Antibody Fv variants against an ArsC family reductase

The target is an ArsC family reductase from Betaproteobacteria: MPSVTLYSIPNCDTMKKARAWLAEHPLDVVFHDYKKQGVSPELIQGWLALGATLDTLLNRKGTTWRKLDDASRAQAEQPDGAVALMVAQPSLIKRPVLVCDGQVLVGFSDASYQAFFAGRL

The starting Fv, numbered sequentially along each chain: VH: EVQLVQSGAEVKKPGASVKVSCKASGYIDTDATTHWVRQAPGQGLEWIGGILPAIDFRFYRRKFQGRVTMTADTSTSTVYMELSSLRSEDTAVYYCARKEDDYELWFLYWGQGTLVTVSS VL: DVQVTQSPSSLSASVGDRVTITCRSSQSLLDSNGDNALSWYLHKPGKAPQLLIYEASNRASGVPDRFSGSGSGTDFTLTISSLQPEDFATYYCQQYYEDPYTFGQGTKVEIK

Predicted structure:
Amino acid sequence: MPSVTLYSIPNCDTMKKARAWLAEHPLDVVFHDYKKQGVSPELIQGWLALGATLDTLLNRKGTTWRKLDDASRAQAEQPDGAVALMVAQPSLIKRPVLVCDGQVLVGFSDASYQAFFAGRL
Amino acid sequence: EVQLVQSGAEVKKPGASVKVSCKASGYIDTDATTHWVRQAPGQGLEWIGGILPAIDFRFYRRKFQGRVTMTADTSTSTVYMELSSLRSEDTAVYYCARKEDDYELWFLYWGQGTLVTVSS
Amino acid sequence: DVQVTQSPSSLSASVGDRVTITCRSSQSLLDSNGDNALSWYLHKPGKAPQLLIYEASNRASGVPDRFSGSGSGTDFTLTISSLQPEDFATYYCQQYYEDPYTFGQGTKVEIK
Repeated sequence: MPSVTLYSIPNCDTMKKARAWLAEHPLDVVFHDYKKQGVSPELIQGWLALGATLDTLLNRKGTTWRKLDDASRAQAEQPDGAVALMVAQPSLIKRPVLVCDGQVLVGFSDASYQAFFAGRL
Repeated sequence: EVQLVQSGAEVKKPGASVKVSCKASGYIDTDATTHWVRQAPGQGLEWIGGILPAIDFRFYRRKFQGRVTMTADTSTSTVYMELSSLRSEDTAVYYCARKEDDYELWFLYWGQGTLVTVSS
Repeated sequence: DVQVTQSPSSLSASVGDRVTITCRSSQSLLDSNGDNALSWYLHKPGKAPQLLIYEASNRASGVPDRFSGSGSGTDFTLTISSLQPEDFATYYCQQYYEDPYTFGQGTKVEIK
């Protein structure tokens, strides 16, 4: 049974979708609640090392992003600055981040989960 | 800007069902989750549950489980909430609500409300 | 379920007054990242609720500077620094730390 680590906060609507999808499949799911455990630069850099991108991780459309000043948004144009910003404001991180077999998937859609797990179930 | 437009007021008898619609328009993800909240006369706000139209996924507050059904018509950007076995205590204004996106946690956009009156 | 309780249930005030409303949670809403899962809404009869404050202290877009939120953990405050005629309404706090989302019972601010 494949082992999956799901990084998120529990009450996010995308997390509810991901948990419902995963519960209907023969997967061993470990939940990492970073609302309780925190977000570190090392965690985000680990996702990047597995293939996540800053463009996929950083939510530039929400109210948290729009409330940032111009200096903070400019900081996010650089990799180290974007990581620092997500650590300071974890609500900017697109959720969930799924890790399985050394690969990563950010956010949820039925299509992306079906494609990701097609060879792993 | 996102607008949520709800169907008009309803008057129902006890034991009946009611179906309230919520149509989204404007520049927003049409597949975003829609939540439902109600306010009975003289009472505060009460969260009912939500639906994600893209995967036909639903989540309901436990007290409404078995009486509420949410559905969607993604071609018209419309969601529906149906409440069955109505009681006088279900008399309330029903609101649909959305967050900016599914990653944020607070309700930013609200419909104008739909009064449902349950009386014999 | 997490309960949030507001105080007072109602108050009377005049235009220009400073108004303070409190919200107490049955458990801490503070996460390990320093964010508090609490919002404040304004509600008038016949109108949709309006978001004022999210994450305890952040004003939503278009909300006037006279509204501010403060507090952390279990105790939160909404302050209106100089009450305006359009501010006579009912105010609700809401927790979104965990499901189900729950609202305070409301605080009605009435003209004196």

All structures and outcomes here are computed, so they are plausible predictions that no measurement has confirmed.

The first candidate carries VH L105Y in CDR-H3, where the leucine rests against the target's Ile9, Asn11 and Cys12. Predicted affinity falls, and the starting design remains the baseline. With tyrosine the Fv cannot be placed reliably, so there are no new contacts to read, though the larger, more polar ring may fit poorly against this loop.

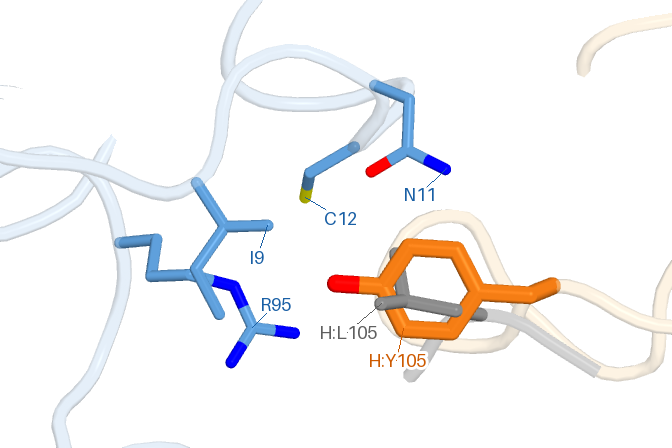
VH L105Y beside target Ile9, Asn11, Cys12 and Arg95, with the old side chain gray, the new one orange and the target's residues blue. Dashes in these pictures mark polar contacts in a single prediction; the text counts only contacts that most of the models share.

In CDR-H1, VH T33A trims a threonine that lies against target Asp13. The result is a predicted gain, and this candidate becomes the baseline. Alanine keeps the same contact, which suggests that the threonine's hydroxyl and extra methyl are dispensable. The contacts alone do not explain why removing them helps.

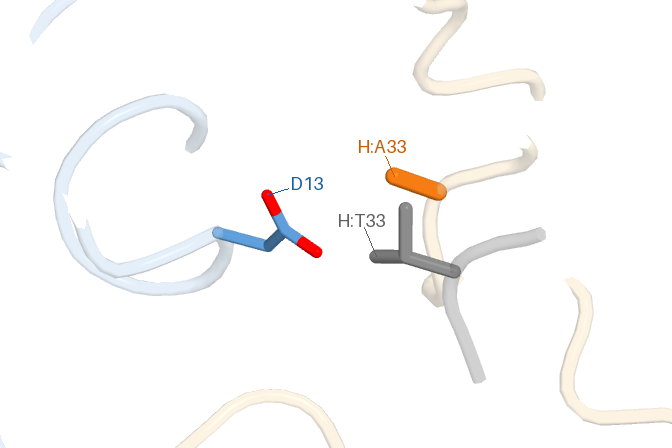
VH T33A next to target Asp13.

VH Y103R replaces a CDR-H3 tyrosine that contacts target Thr14, Lys94 and Arg95 and makes a backbone hydrogen bond to that arginine. Predicted affinity falls sharply. The new residue keeps the backbone bond but trades the other contacts for target Asn59. Losing the ring's packing probably hurts, as may bringing a positive charge toward two basic residues.

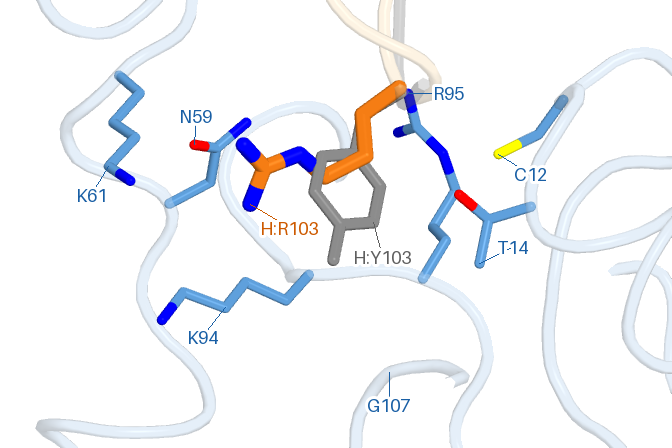
VH Y103R among target residues including Thr14, Asn59, Lys94 and Arg95.

Nearby in the same loop, VH D101L changes an aspartate that only grazes target Asn59 and Gly62. A large predicted loss follows. Leucine just reaches target Arg66, and the Fv shifts, losing the hydrogen bond from VH His35 to target Asp13 and the backbone bond between VH Asp102 and target Thr14. The aspartate may help hold CDR-H3 in position despite touching little itself.

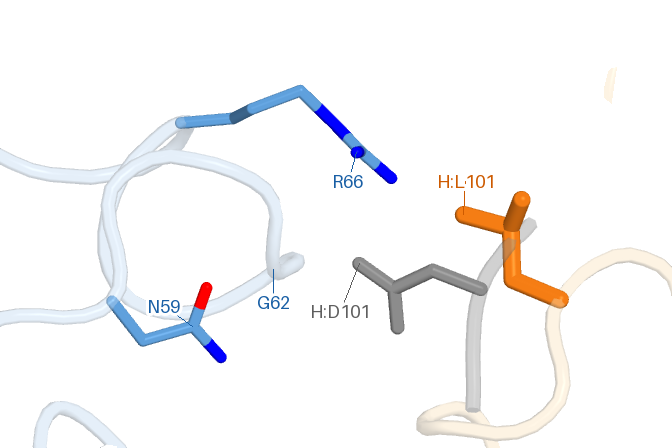
VH D101L with target Asn59, Gly62 and Arg66.

The next candidate combines VH F57L, VH K99G and VL N33S. In the baseline, VH Phe57 lies on target Ala20, VH Lys99 forms a salt bridge with target Asp13, and VL Asn33 meets target Pro90. Together the changes bring a steep fall in predicted affinity. The Fv docks differently, with the leucine on target Lys17, the glycine without a stable partner, and the serine touching target Pro10 and hydrogen bonding to target Asp33. The missing salt bridge is a plausible cause, but its effect is not isolated.

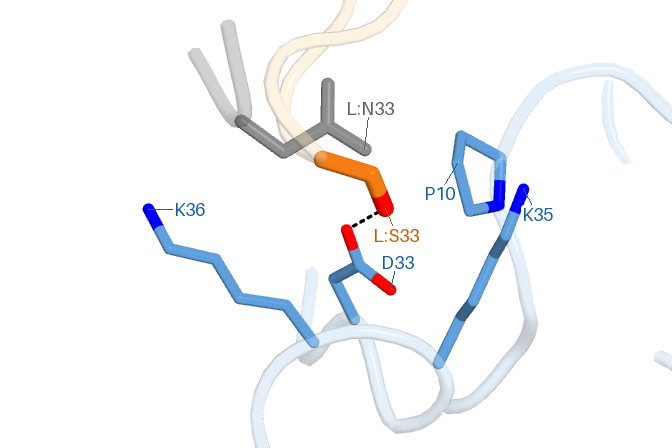
VL N33S near target Pro10, Asp33, Lys35 and Lys36, with the old binder superimposed on the new pose.

VH W106S removes a CDR-H3 indole that leans on target Thr63. Predicted affinity falls a long way, and no dependable binding arrangement emerges. Serine is presumably too small to replace the ring, either against the target or as support for its own loop.

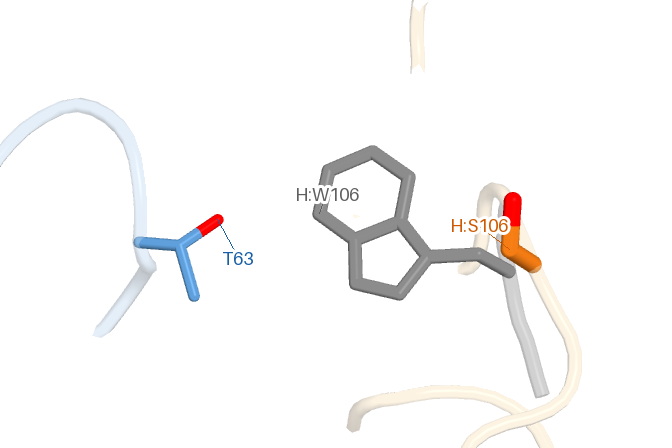
VH W106S beside target Thr63.

Over in CDR-L3, VL E98Y replaces a glutamate in marginal contact with target Asn11. This gives a predicted loss. The tyrosine makes a backbone hydrogen bond to that asparagine, while neighbouring VL Tyr97 gives up its backbone bonds to target Asn11 and Lys35 and engages target Pro10 and Asp33. The rearrangement seems to cost more than it returns, even with a new salt bridge from VL Asp31 to target Lys35.

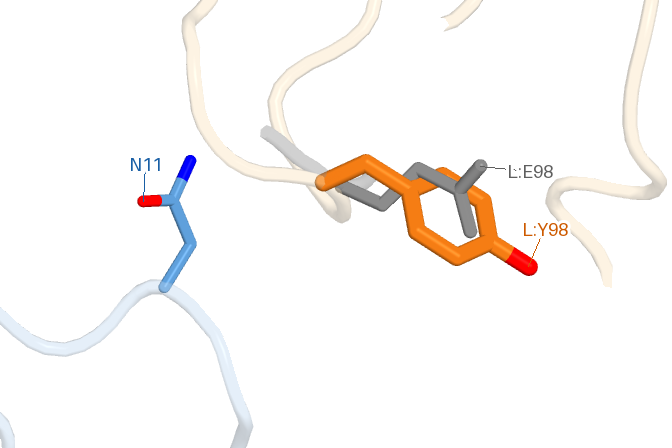
VL E98Y alongside target Asn11.

VH Y103F takes just the hydroxyl from the tyrosine that sits against target Thr14, Lys94 and Arg95. The predicted loss is large. Phenylalanine touches target Asn59 and Arg95 but lacks the backbone bond to the latter, and VH Asp102 loses its backbone pairing with target Asp13 and Thr14. Since arginine also fares badly here, both ring and hydroxyl are probably needed to seat the loop.

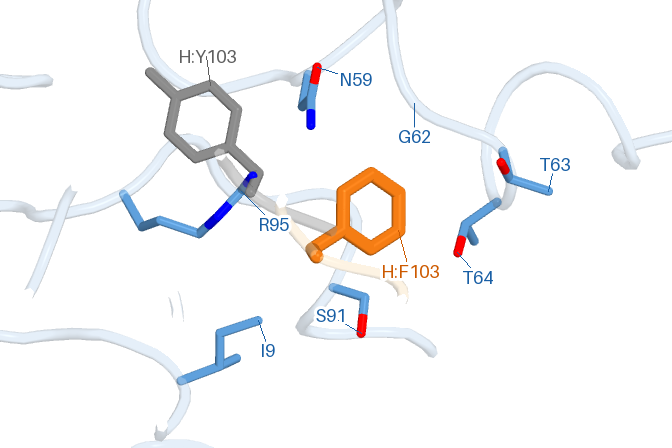
VH Y103F amid target residues including Asn59, Thr63 and Arg95.

With VH D102Q, the change reaches the aspartate that pairs with the backbone of target Asp13 and Thr14 and forms a salt bridge with target Lys17. Predicted affinity falls. Glutamine preserves the backbone pairing and hydrogen bonds to the lysine, which finds a new salt bridge with VH Asp31. That apparently does not make up for a longer, neutral side chain here, and VH Ile55 and VH Leu105 also lose contact with target Phe108 and Ile9, respectively.

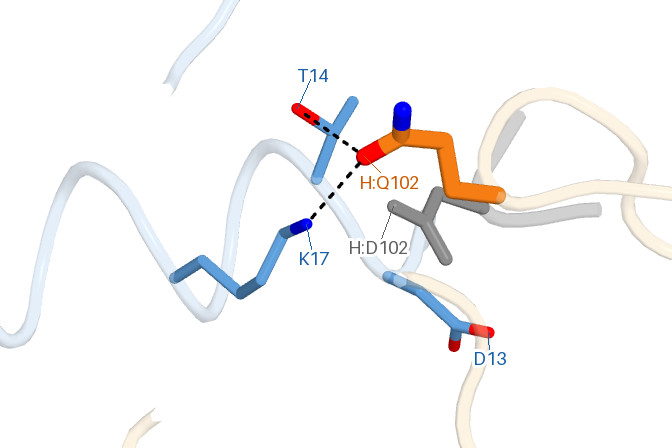
VH D102Q with target Asp13, Thr14 and Lys17.

VL Y54F, VL Y96W and VL D99S come as a set. The framework residue VL Tyr54 touches target Thr63, while in CDR-L3, VL Tyr96 makes a backbone hydrogen bond to target Asn11 and VL Asp99 forms a salt bridge with target Lys16. Predicted affinity falls far below the baseline. The complex is too uncertain to interpret, so lost charge, added bulk and the missing hydroxyl all remain possible causes.

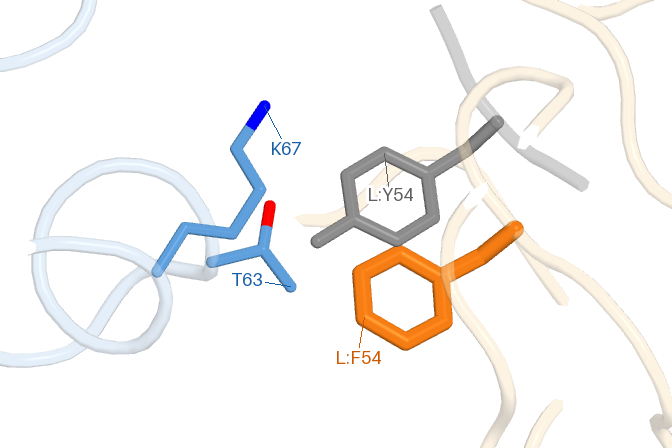
VL Y54F near target Thr63 and Lys67.

On its own, VL Y96T shrinks the residue whose backbone bonds to target Asn11. The outcome is a predicted loss. Threonine retains that bond and VH Tyr103 adds a contact with target Asn59, so the contacts offer no clear explanation. The ring may support the surrounding antibody loops.

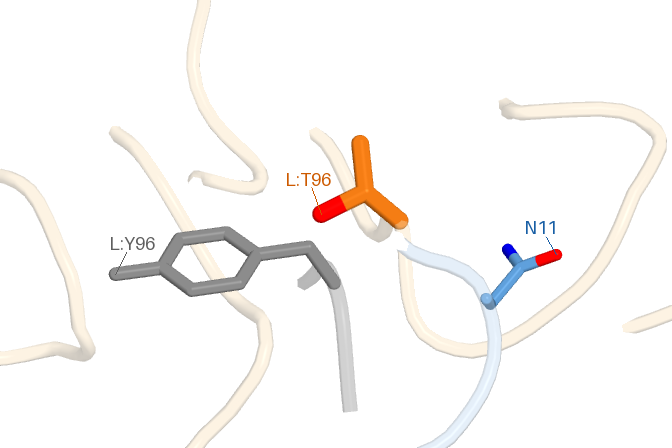
VL Y96T next to target Asn11.

Another candidate joins VH A33K, VH D102Q and VH E104D. The alanine touches target Asp13, the aspartate engages target Asp13, Thr14 and Lys17, and the glutamate hydrogen bonds to both backbone and side chain of target Thr63. The combination produces a heavy predicted loss. VH Lys33 makes a backbone bond to target Asp13 but brings its charge close to target Lys16. VH Gln102 now lacks the backbone pairing, and the shorter VH Asp104 keeps only the bond to the threonine's side chain. VH D102Q alone costs less, so repulsion or shortened reach may add to the damage.

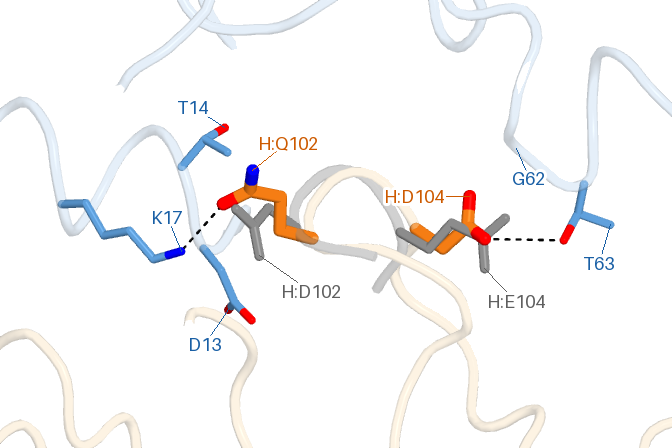
VH D102Q and VH E104D with target Asp13, Thr14, Lys17 and Thr63.

In CDR-H2, VH F57S swaps the ring lying on target Ala20 for a small polar group. Predicted affinity rises, and the change joins VH T33A in the baseline. Serine hardly reaches the alanine. Elsewhere, VL Asn33 gains contact with target Gln89, and VH Lys99 comes near the like charge of target Lys16. Shedding bulk may let the Fv settle more comfortably, though these contacts do not establish that.

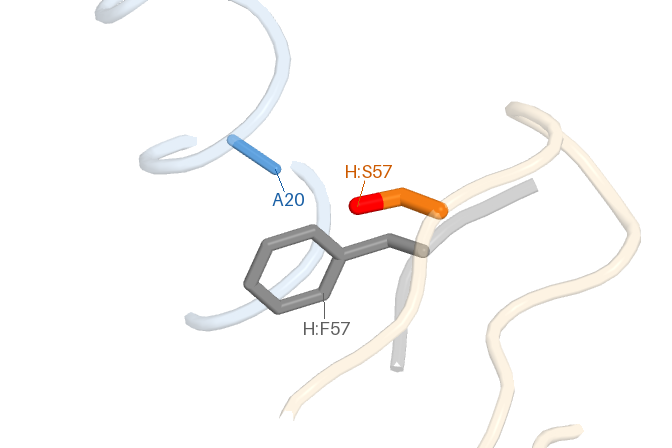
VH F57S beside target Ala20.

VL N33G, VL Y54H and VL N58Q are then made together. VL Asn33 hydrogen bonds to target Gln89 and touches target Pro90, VL Tyr54 rests on target Thr63, and VL Asn58 brushes target Lys67. The set yields a predicted gain and is carried forward. Glycine only skims target Ala88 and Pro90, histidine keeps the threonine contact, and glutamine stays at the fringe of the lysine. Smaller residues at VL 33 and 54 may ease the fit, but no single change can take the credit.

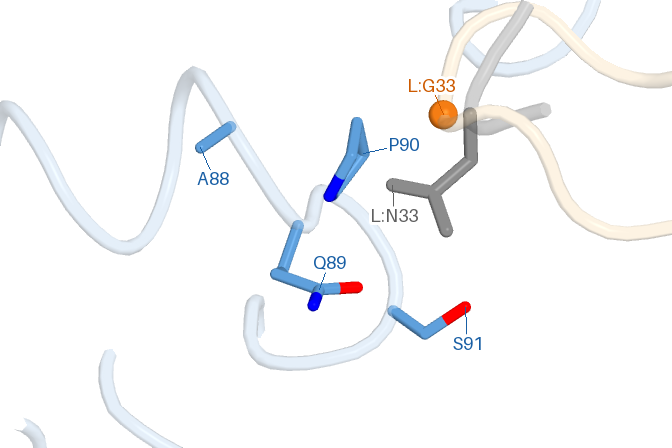
VL N33G by target Ala88, Gln89, Pro90 and Ser91.

The best design overall carries VH T33A, VH F57S, VL N33G, VL Y54H and VL N58Q, with a confidently modelled interface and a large predicted gain over the start: VH: EVQLVQSGAEVKKPGASVKVSCKASGYIDTDAATHWVRQAPGQGLEWIGGILPAIDSRFYRRKFQGRVTMTADTSTSTVYMELSSLRSEDTAVYYCARKEDDYELWFLYWGQGTLVTVSS VL: DVQVTQSPSSLSASVGDRVTITCRSSQSLLDSGGDNALSWYLHKPGKAPQLLIHEASQRASGVPDRFSGSGSGTDFTLTISSLQPEDFATYYCQQYYEDPYTFGQGTKVEIK

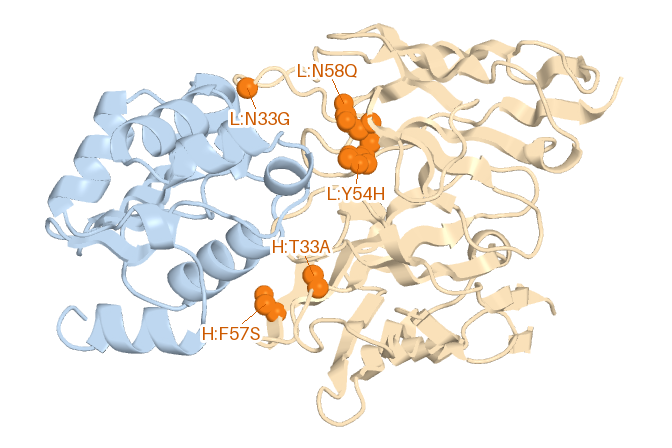
The whole final complex, with the target pale blue, the binder pale orange and side chains that differ from the start as orange spheres.

Against this target, the predictions favor an interface built around CDR-H3. They prefer aspartate at VH 101 and 102, the latter engaging target Asp13, Thr14 and Lys17, and tyrosine at VH 103 against target Lys94 and Arg95. They also prefer leucine at VH 105 beside target Ile9 and Cys12, and tryptophan at VH 106 on target Thr63. Complementary charges surround this core in the final model, although most are not tested singly: VH Lys99 with target Asp13, VH Glu100 with target Arg66, VL Glu98 with target Lys36, and VL Asp99 with target Lys16.

Away from CDR-H3, the predictions favor small side chains at VH 33 and 57, tyrosine at VL 96, and VL Gly33, His54 and Gln58 as a group. They disfavor neutralizing the CDR-H3 aspartates, trimming that loop's contacting aromatics, enlarging its leucine, or adding positive charge beside the target's basic residues.